The site on the Spiroplasma citri endoribonuclease YbeY poses a mixed chemical problem: acidic side chains crowd its strands and an adjoining loop, with aromatic rings and leucines among them. A binder has to cover the nonpolar patches while leaving the carboxylates solvated or paired.

Target sequence: MKDDFVIYNETDFYIKPYQDDFNAIFQKIKTLLAITEPLELSLIIVDAQEQLELNQKYRHKDYVADVITFALEEENKIDLFELTGLRSLGDIFICYEKALAQAAEYNHSPRREFAFLFTHGMLHILGYDHQTPADEEKMFNLQRKVLNDLQINRIPIK

Starting minibinder, 67 residues: FPKPVFRVPAEDGEADEDLIELAIASVARRLRRFGLANEYEAVAEFAPDGASVLVGLRRRTPAERLQ

Predicted complex (target, then binder):
């Protein structure tokens, strides 16, 4: 059974230049973490208004987040797995406007920023964002390794 | 009866309705993506002990599938 990774674009933003990167990151994370089971994941590109609404509704916060993850709980995935043959991870929401603003602020390319946010979101939904400084350092090192292995490095603003 | 895929904590018979809505939408999206929406629907029901709301799948009846 093959993975089922779908990118939904609910905006007028031209996301196509980044689709190969998202697919490569998805596969690279599976390889680095030795995940052999088929996975299901949705990446959803949204604008600032939708991301604000999601953050208000899901996390009860009043700001536009760069990335939001909605994880389907482990013990509940059994029914979906029995019907689909896929481990359903959940949904990752990236705000393209926030990503572009952060790329400019951090002086790196939009390509690098989208790749970073998706890598972060996917590692988080896989359970890597836990509370100790050591766990955060491990997650950050994994993010760096993913981007370096795919040669998605820092580039001056284009 | 539903088979849960997401659990929302409840207190005094109340649960976060916005979170339930997001969970329902997430499950429904998957049912459509995998061609299961004619056979199953996403539902939310209180757990028997009232401590949570369970979001899961319910198999549609034959009458419901004919709509």
């Amino acid at each position: 059974m093959k993975d089922d990774f779908v990118i939904y674009n609910e905006t007028d933003f031209y996301i196509k230049p980044y689709q190969d990167d998202f697919n490569a990151i998805f596969q690279k994370i599976k390889t680095l973490l030795a995940i052999t089971e088929p996975l299901e994941l949705s990446l959803i590109i949204v604008d600032a208004q939708e991301q604000l609404e999601l953050n208000q509704k899901y996390r009860h916060k009043d700001y536009v987040a760069d990335v939001i993850t909605f994880a389907l709980e482990e013990e509940n995935k059994i029914d979906l797995f029995e019907l689909t043959g896929l481990r359903s991870l959940g949904d990752i929401f990236i705000c393209y406007e926030k990503a572009l603003a952060q790329a400019a602020e951090y002086n790196h390319s939009p390509r690098r920023e989208f790749a970073f946010l998706f890598t972060h979101g996917m590692l988080h939904i896989l359970g890597y964002d836990h509370q100790t400084p050591a766990d955060e350092e491990k997650m950050f090192n994994l993010q760096r390794k993913v981007l370096n292995d795919l040669q998605i490095n820092r580039i001056p603003i284009k | 009866f539903p088979k849960p895929v997401f659990r929302v904590p409840a207190e005094d018979g109340e649960a976060d309705e916005d979170l339930i809505e997001l969970a329902i939408a997430s499950v429904a999206r998957r049912l459509r993506r995998f061609g299961l929406a004619n056979e199953y629907e996403a539902v939310a029901e209180f757990a028997p002990d009232g401590a949570s709301v369970l979001v899961g799948l319910r198999r549609r009846t034959p009458a419901e599938r004919l709509q």

All structures and binding effects described here were computed, not measured. Each variant was made from, and compared with, the best design so far, called the template. Residues belong to the binder unless marked as the target's.

## A10V and R33H

With A10V and R33H, the modelled interface improved, and both substitutions were kept. Arg33, in the first helix, had formed salt bridges with target Asp4 and Glu40 and hydrogen bonds with target Tyr8 and Ser42. The shorter His33 hydrogen-bonded to target Asp4 and still touched target Val6. Loop position 10 made no steady contact either way, while Val5 gained packing against target Leu72. These contacts do not readily explain the gain.

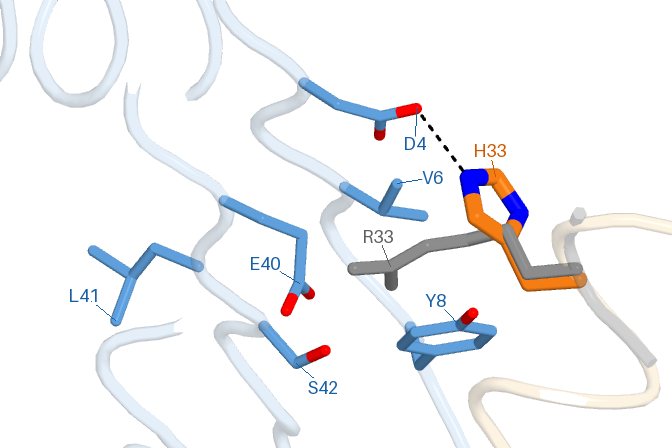
R33H near target Asp4, Val6, Tyr8 and Glu40, with the old side chain gray, the new one orange and target residues blue. Dashes in these pictures mark polar contacts in a single prediction; the text counts only contacts that most of the models share.

## P4T and L36A

Combining P4T with L36A made little difference in silico, so the template stayed. Unlike proline, loop residue Thr4 engaged the target, touching its Asn76 and making a backbone hydrogen bond to its Asp79. Ala36 still reached target Leu83, suggesting that this loop contact does not need leucine's bulk.

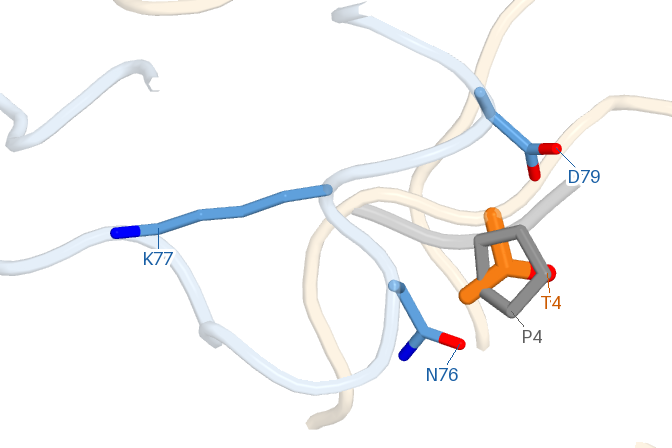
P4T beside target Asn76, Lys77 and Asp79.

## R29Y and F34N

The R29Y and F34N variant severely underperformed in silico and was dropped. No reliable complex emerged. In the template's first helix, Arg29 paired with target Asp91, and Phe34 lay against target Asp4, Glu40, Thr84 and Leu86. Losing the charge, the nonpolar ring or both could be responsible.

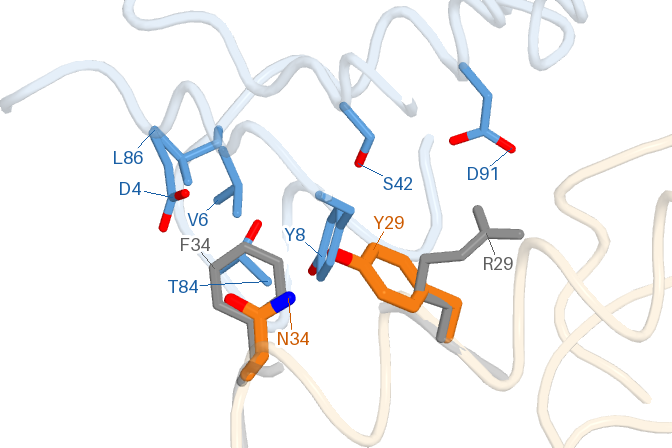
R29Y and F34N laid onto the earlier design's pose, near target Tyr8, Thr84, Leu86 and Asp91.

## E14N

E14N left the modelled interface about as good as before and was not adopted. Neither side chain at this loop position contacted the target steadily, which may explain why removing the charge mattered little.

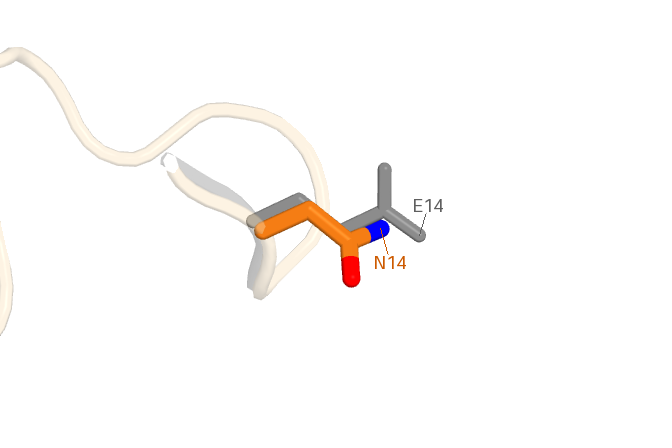
E14N, with no target residue close enough to draw.

## K3F and L19M

K3F with L19M performed on a par with the template in silico and was set aside. Loop residue Lys3 had formed a salt bridge with target Glu82; Phe3 instead met target Leu83, trading an ionic contact for a nonpolar one. In the first helix, Met19 rested against target Tyr58 as leucine had.

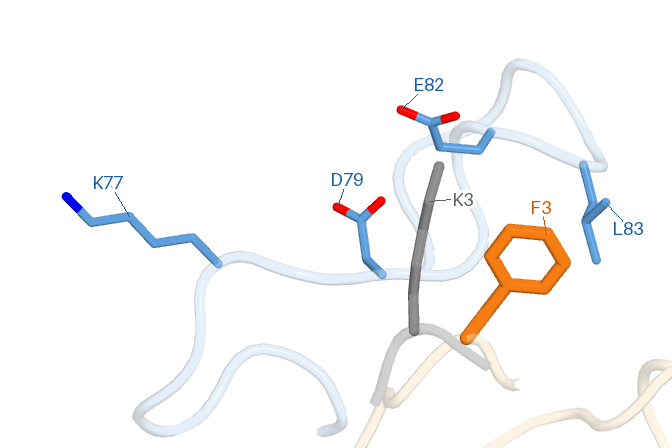
K3F near target Asp79, Glu82 and Leu83.

## K3R

K3R was expected to leave affinity essentially unchanged, and the template stood. Arginine retained the contact with target Asp79 but lost the salt bridge to target Glu82, again suggesting that this bridge contributed little.

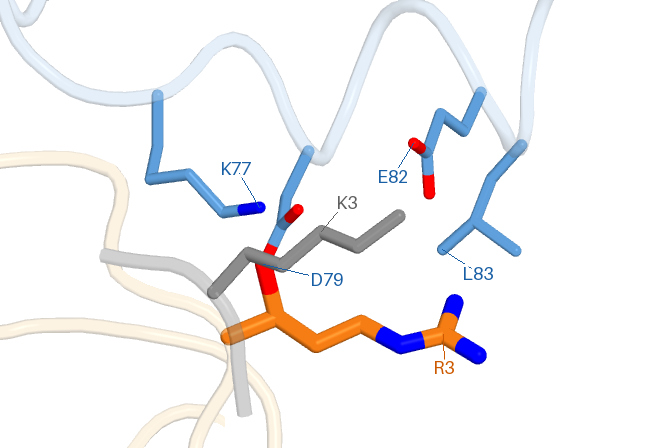
K3R near target Lys77, Asp79 and Glu82.

## P4Q and R30M

After P4Q and R30M, the modelled interface deteriorated sharply, leaving no dependable pose, and both were discarded. Pro4 had lacked steady contacts, whereas helix residue Arg30 bridged target Glu40 and Asp91 and hydrogen-bonded to the backbone of target Gly90. Methionine can mimic arginine's nonpolar stem but not its charged tip, making R30M the likelier cause.

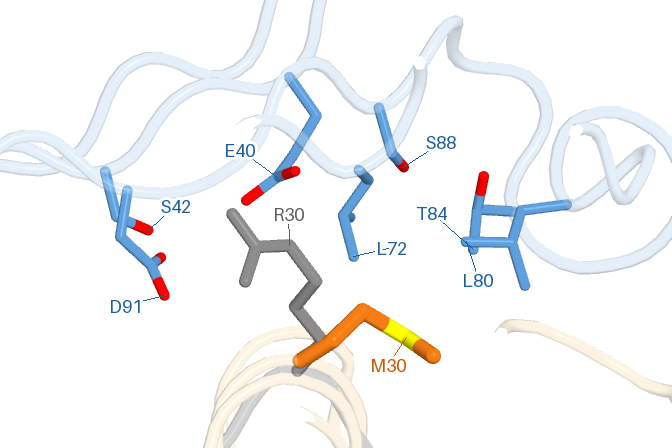
R30M among target Glu40, Leu72, Leu80 and Asp91.

## A28D and A63G

The variant carrying A28D and A63G outperformed the template in silico and replaced it. Neither position, in the first and second helices respectively, touched the target steadily before or after. Elsewhere, Lys3, Arg29 and Leu57 gained packing against target Ile78, Ile44 and Leu83, respectively, so the benefit may have been indirect.

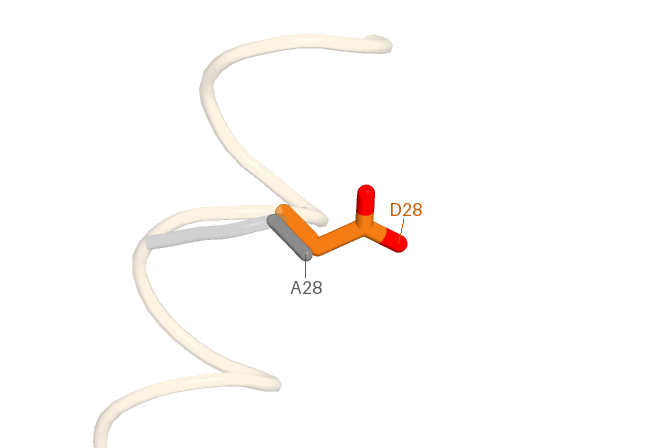
A28D, with no target residue within drawing range.

## F6Y and R29E

F6Y plus R29E was expected to reduce affinity greatly and was rejected. The binder could not be placed with confidence. Glu29 would put a negative charge where arginine had paired with target Asp91, a plausible repulsion. Tyr6 added a hydroxyl to a first-strand ring that had contacted target Phe70, and may also have contributed.

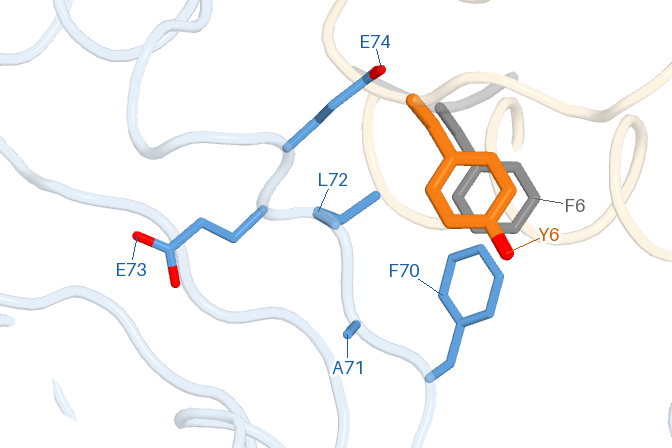
F6Y near target Phe70, Ala71 and Leu72.

## F6Y and F34V

Pairing F6Y with F34V also underperformed heavily in silico, gave no trustworthy pose and was dropped. Valine is small and suits helices poorly, so it probably could not replace Phe34 against target Thr84 and Leu86. Since F6Y was never tested alone, its share remained unclear.

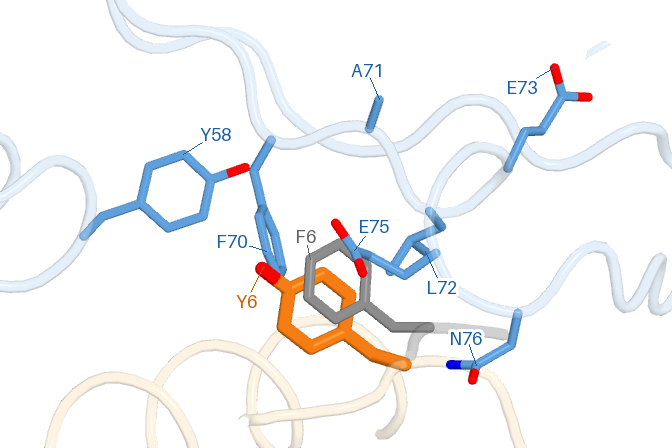
F6Y with target Tyr58, Phe70, Leu72 and Glu75.

## K3A and L19H

K3A together with L19H was expected to enhance affinity, and both entered the template. His19 preserved leucine's packing against target Tyr58 and added a hydrogen bond to that residue's backbone. Ala3 gave up lysine's contacts with target Lys77, Ile78, Asp79 and Glu82, only grazing target Asn76. Nearby, Val5 switched its backbone pairing from target Glu73 to Glu75, and Pro4 engaged target Glu75 and Asn76. Either the histidine bond or the rearranged strand could account for the gain.

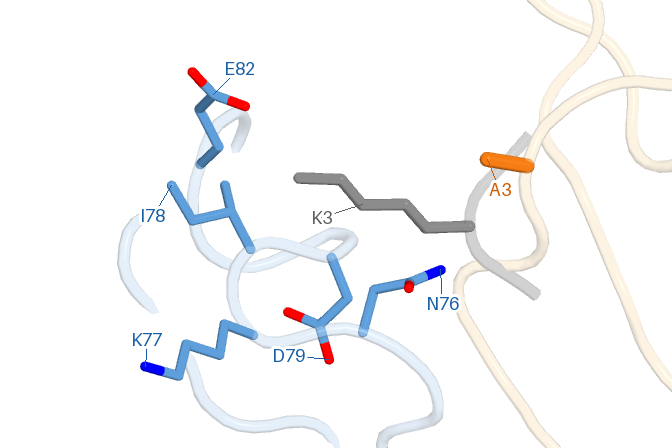
K3A beside target Asn76, Lys77, Ile78, Asp79 and Glu82.

## P9N and A23K

The modelled interface deteriorated greatly with P9N and A23K, and neither was kept. In the first strand, Asn9 lost proline's backbone hydrogen bond to target Tyr58 and its packing against target Glu73. Helix residue Ala23 had just brushed target Phe70; lysine lay against that ring and bonded to target Ala71 and Glu74. However, the binder shifted and Val5 lost its pairing with target Glu75, perhaps because the longer side chain needed room.

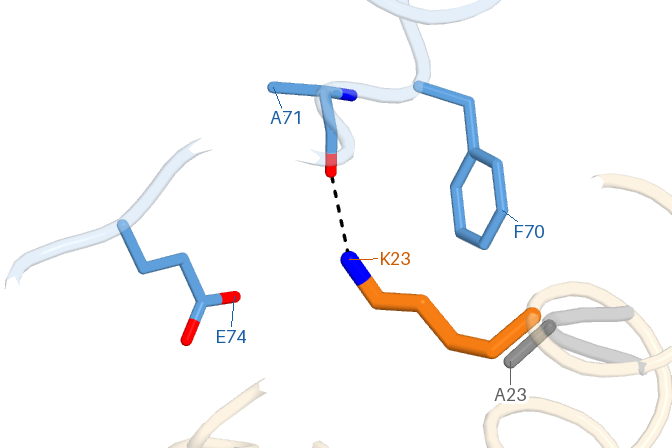
A23K against target Phe70, Ala71 and Glu74.

## E21D and H33R

E21D with H33R underperformed by a wide margin in silico, leaving the template in place. Asp21, a methylene shorter than glutamate, lost the helix's salt bridge to target Lys57. Arg33 paired with target Asp4 without recovering its original wider network, and the Val5 bond to target Glu75 disappeared. Either substitution could have been at fault.

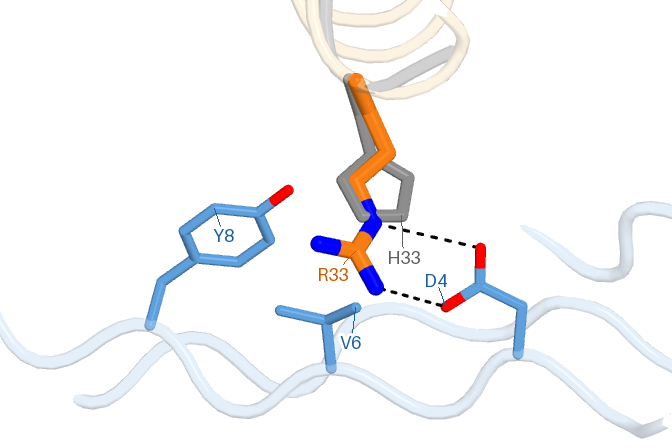
H33R near target Asp4, Val6 and Tyr8.

## E14N on the later template

Tried again, E14N improved the modelled interface and was carried forward. Asn14, like glutamate, only skimmed target His60, but Asp12 gained a hydrogen bond to that histidine and His19 gained packing against it. Pro9 also reached target Ala71. Removing a charge may have let this acidic loop settle closer, a benefit that apparently depended on the substitutions adopted since its earlier, neutral test.

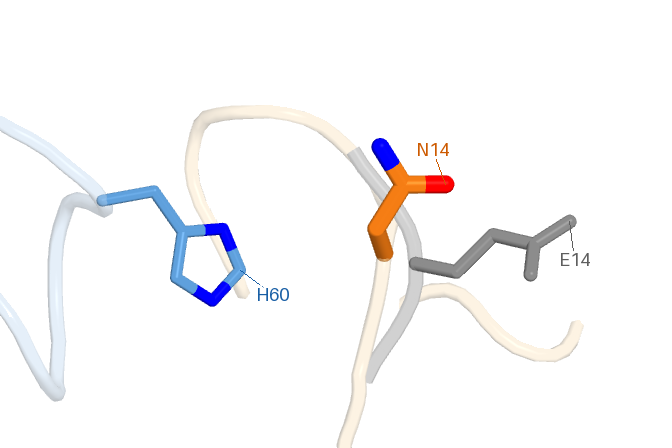
E14N beside target His60.

## E11A and D18E

E11A and D18E together were expected to reduce affinity substantially and were discarded. Ala11 lost the loop's salt bridge to target Arg59, while helix residue Glu18 touched target Lys57 as aspartate had. The pose shifted, and Val5 no longer paired with target Glu75. The missing salt bridge is the more obvious suspect, though it was not isolated.

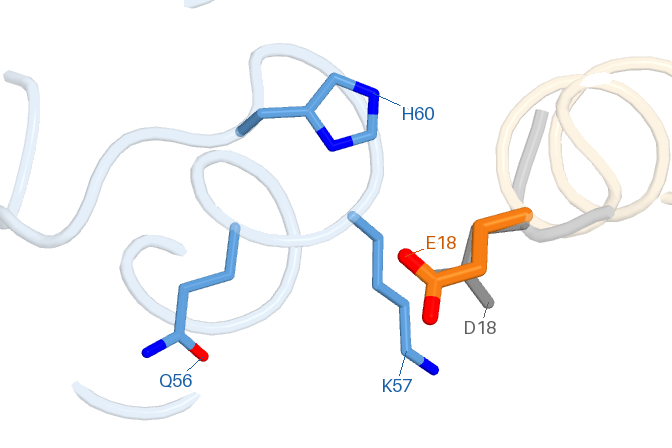
D18E near target Gln56, Lys57 and His60.

## V5S and H19Y

With V5S and H19Y, the modelled interface deteriorated markedly, so the template was retained. Ser5 lost valine's backbone bonds to target Glu75 and Asn76 as the binder moved, possibly because serine favors strands less. Tyr19 contacted target Tyr58 and Phe70 but lacked histidine's hydrogen bond and its contact with target His60.

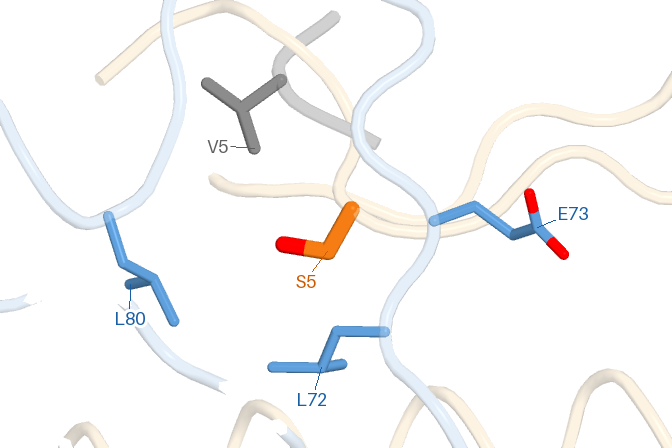
V5S, with the old binder laid onto the new pose, near target Leu72, Glu73 and Leu80.

## H19F and L57M

The H19F and L57M variant strongly underperformed in silico and was not kept. Met57, in the third strand, preserved leucine's contact with target Leu80. Phe19, like tyrosine, reached target Phe70 but lost the hydrogen bond to target Tyr58, and Val5 reverted to pairing with target Glu73. This suggests that extra aromatic packing could not replace histidine's polar bond.

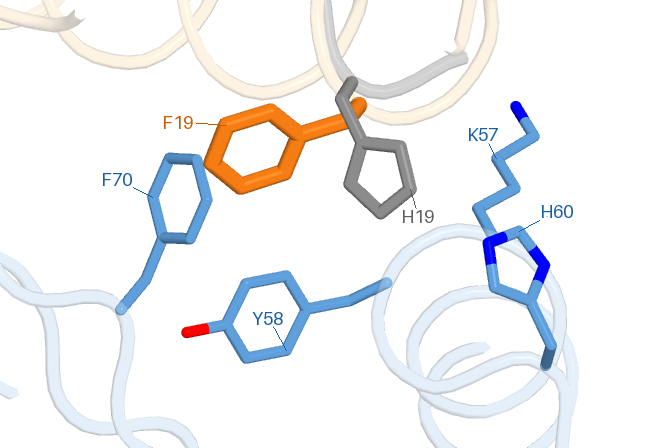
H19F among target Lys57, Tyr58, His60 and Phe70.

## What the target favors

The best design carried K3A, A10V, E14N, L19H, A28D, R33H and A63G. It far outperformed the starting design in silico, with a confidently predicted interface.

Final sequence: FPAPVFRVPVEDGNADEDHIELAIASVDRRLRHFGLANEYEAVAEFAPDGASVLVGLRRRTPGERLQ

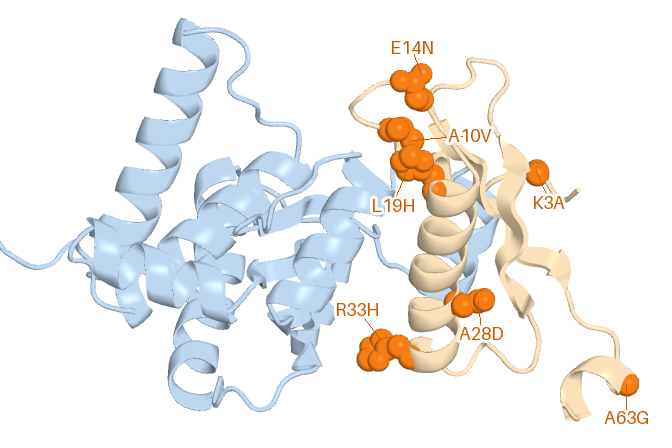
The final complex, with the target pale blue, the binder pale orange and side chains that differ from the start as orange spheres.

Most substitutions came in pairs, so preferences at single positions are inferences. Along the first helix, the predictions favor arginines at 29 and 30 facing target Asp91 and Glu40, a compact histidine at 33, and a large nonpolar ring at 34 against target Thr84 and Leu86. Around target Tyr58 and His60, they favor a hydrogen-bonding histidine at 19 and a neutral asparagine at 14, with Glu21 and Glu11 reaching target Lys57 and Arg59. In the first strand, they favor Val5 paired with the backbone of target Glu75 and Asn76, and Phe6 against target Leu72 and Leu80. Positions 3 and 36 appear tolerant. The predictions argue against removing those salt bridges, shrinking Phe34, putting a long side chain at 23, or placing a larger aromatic ring at 19.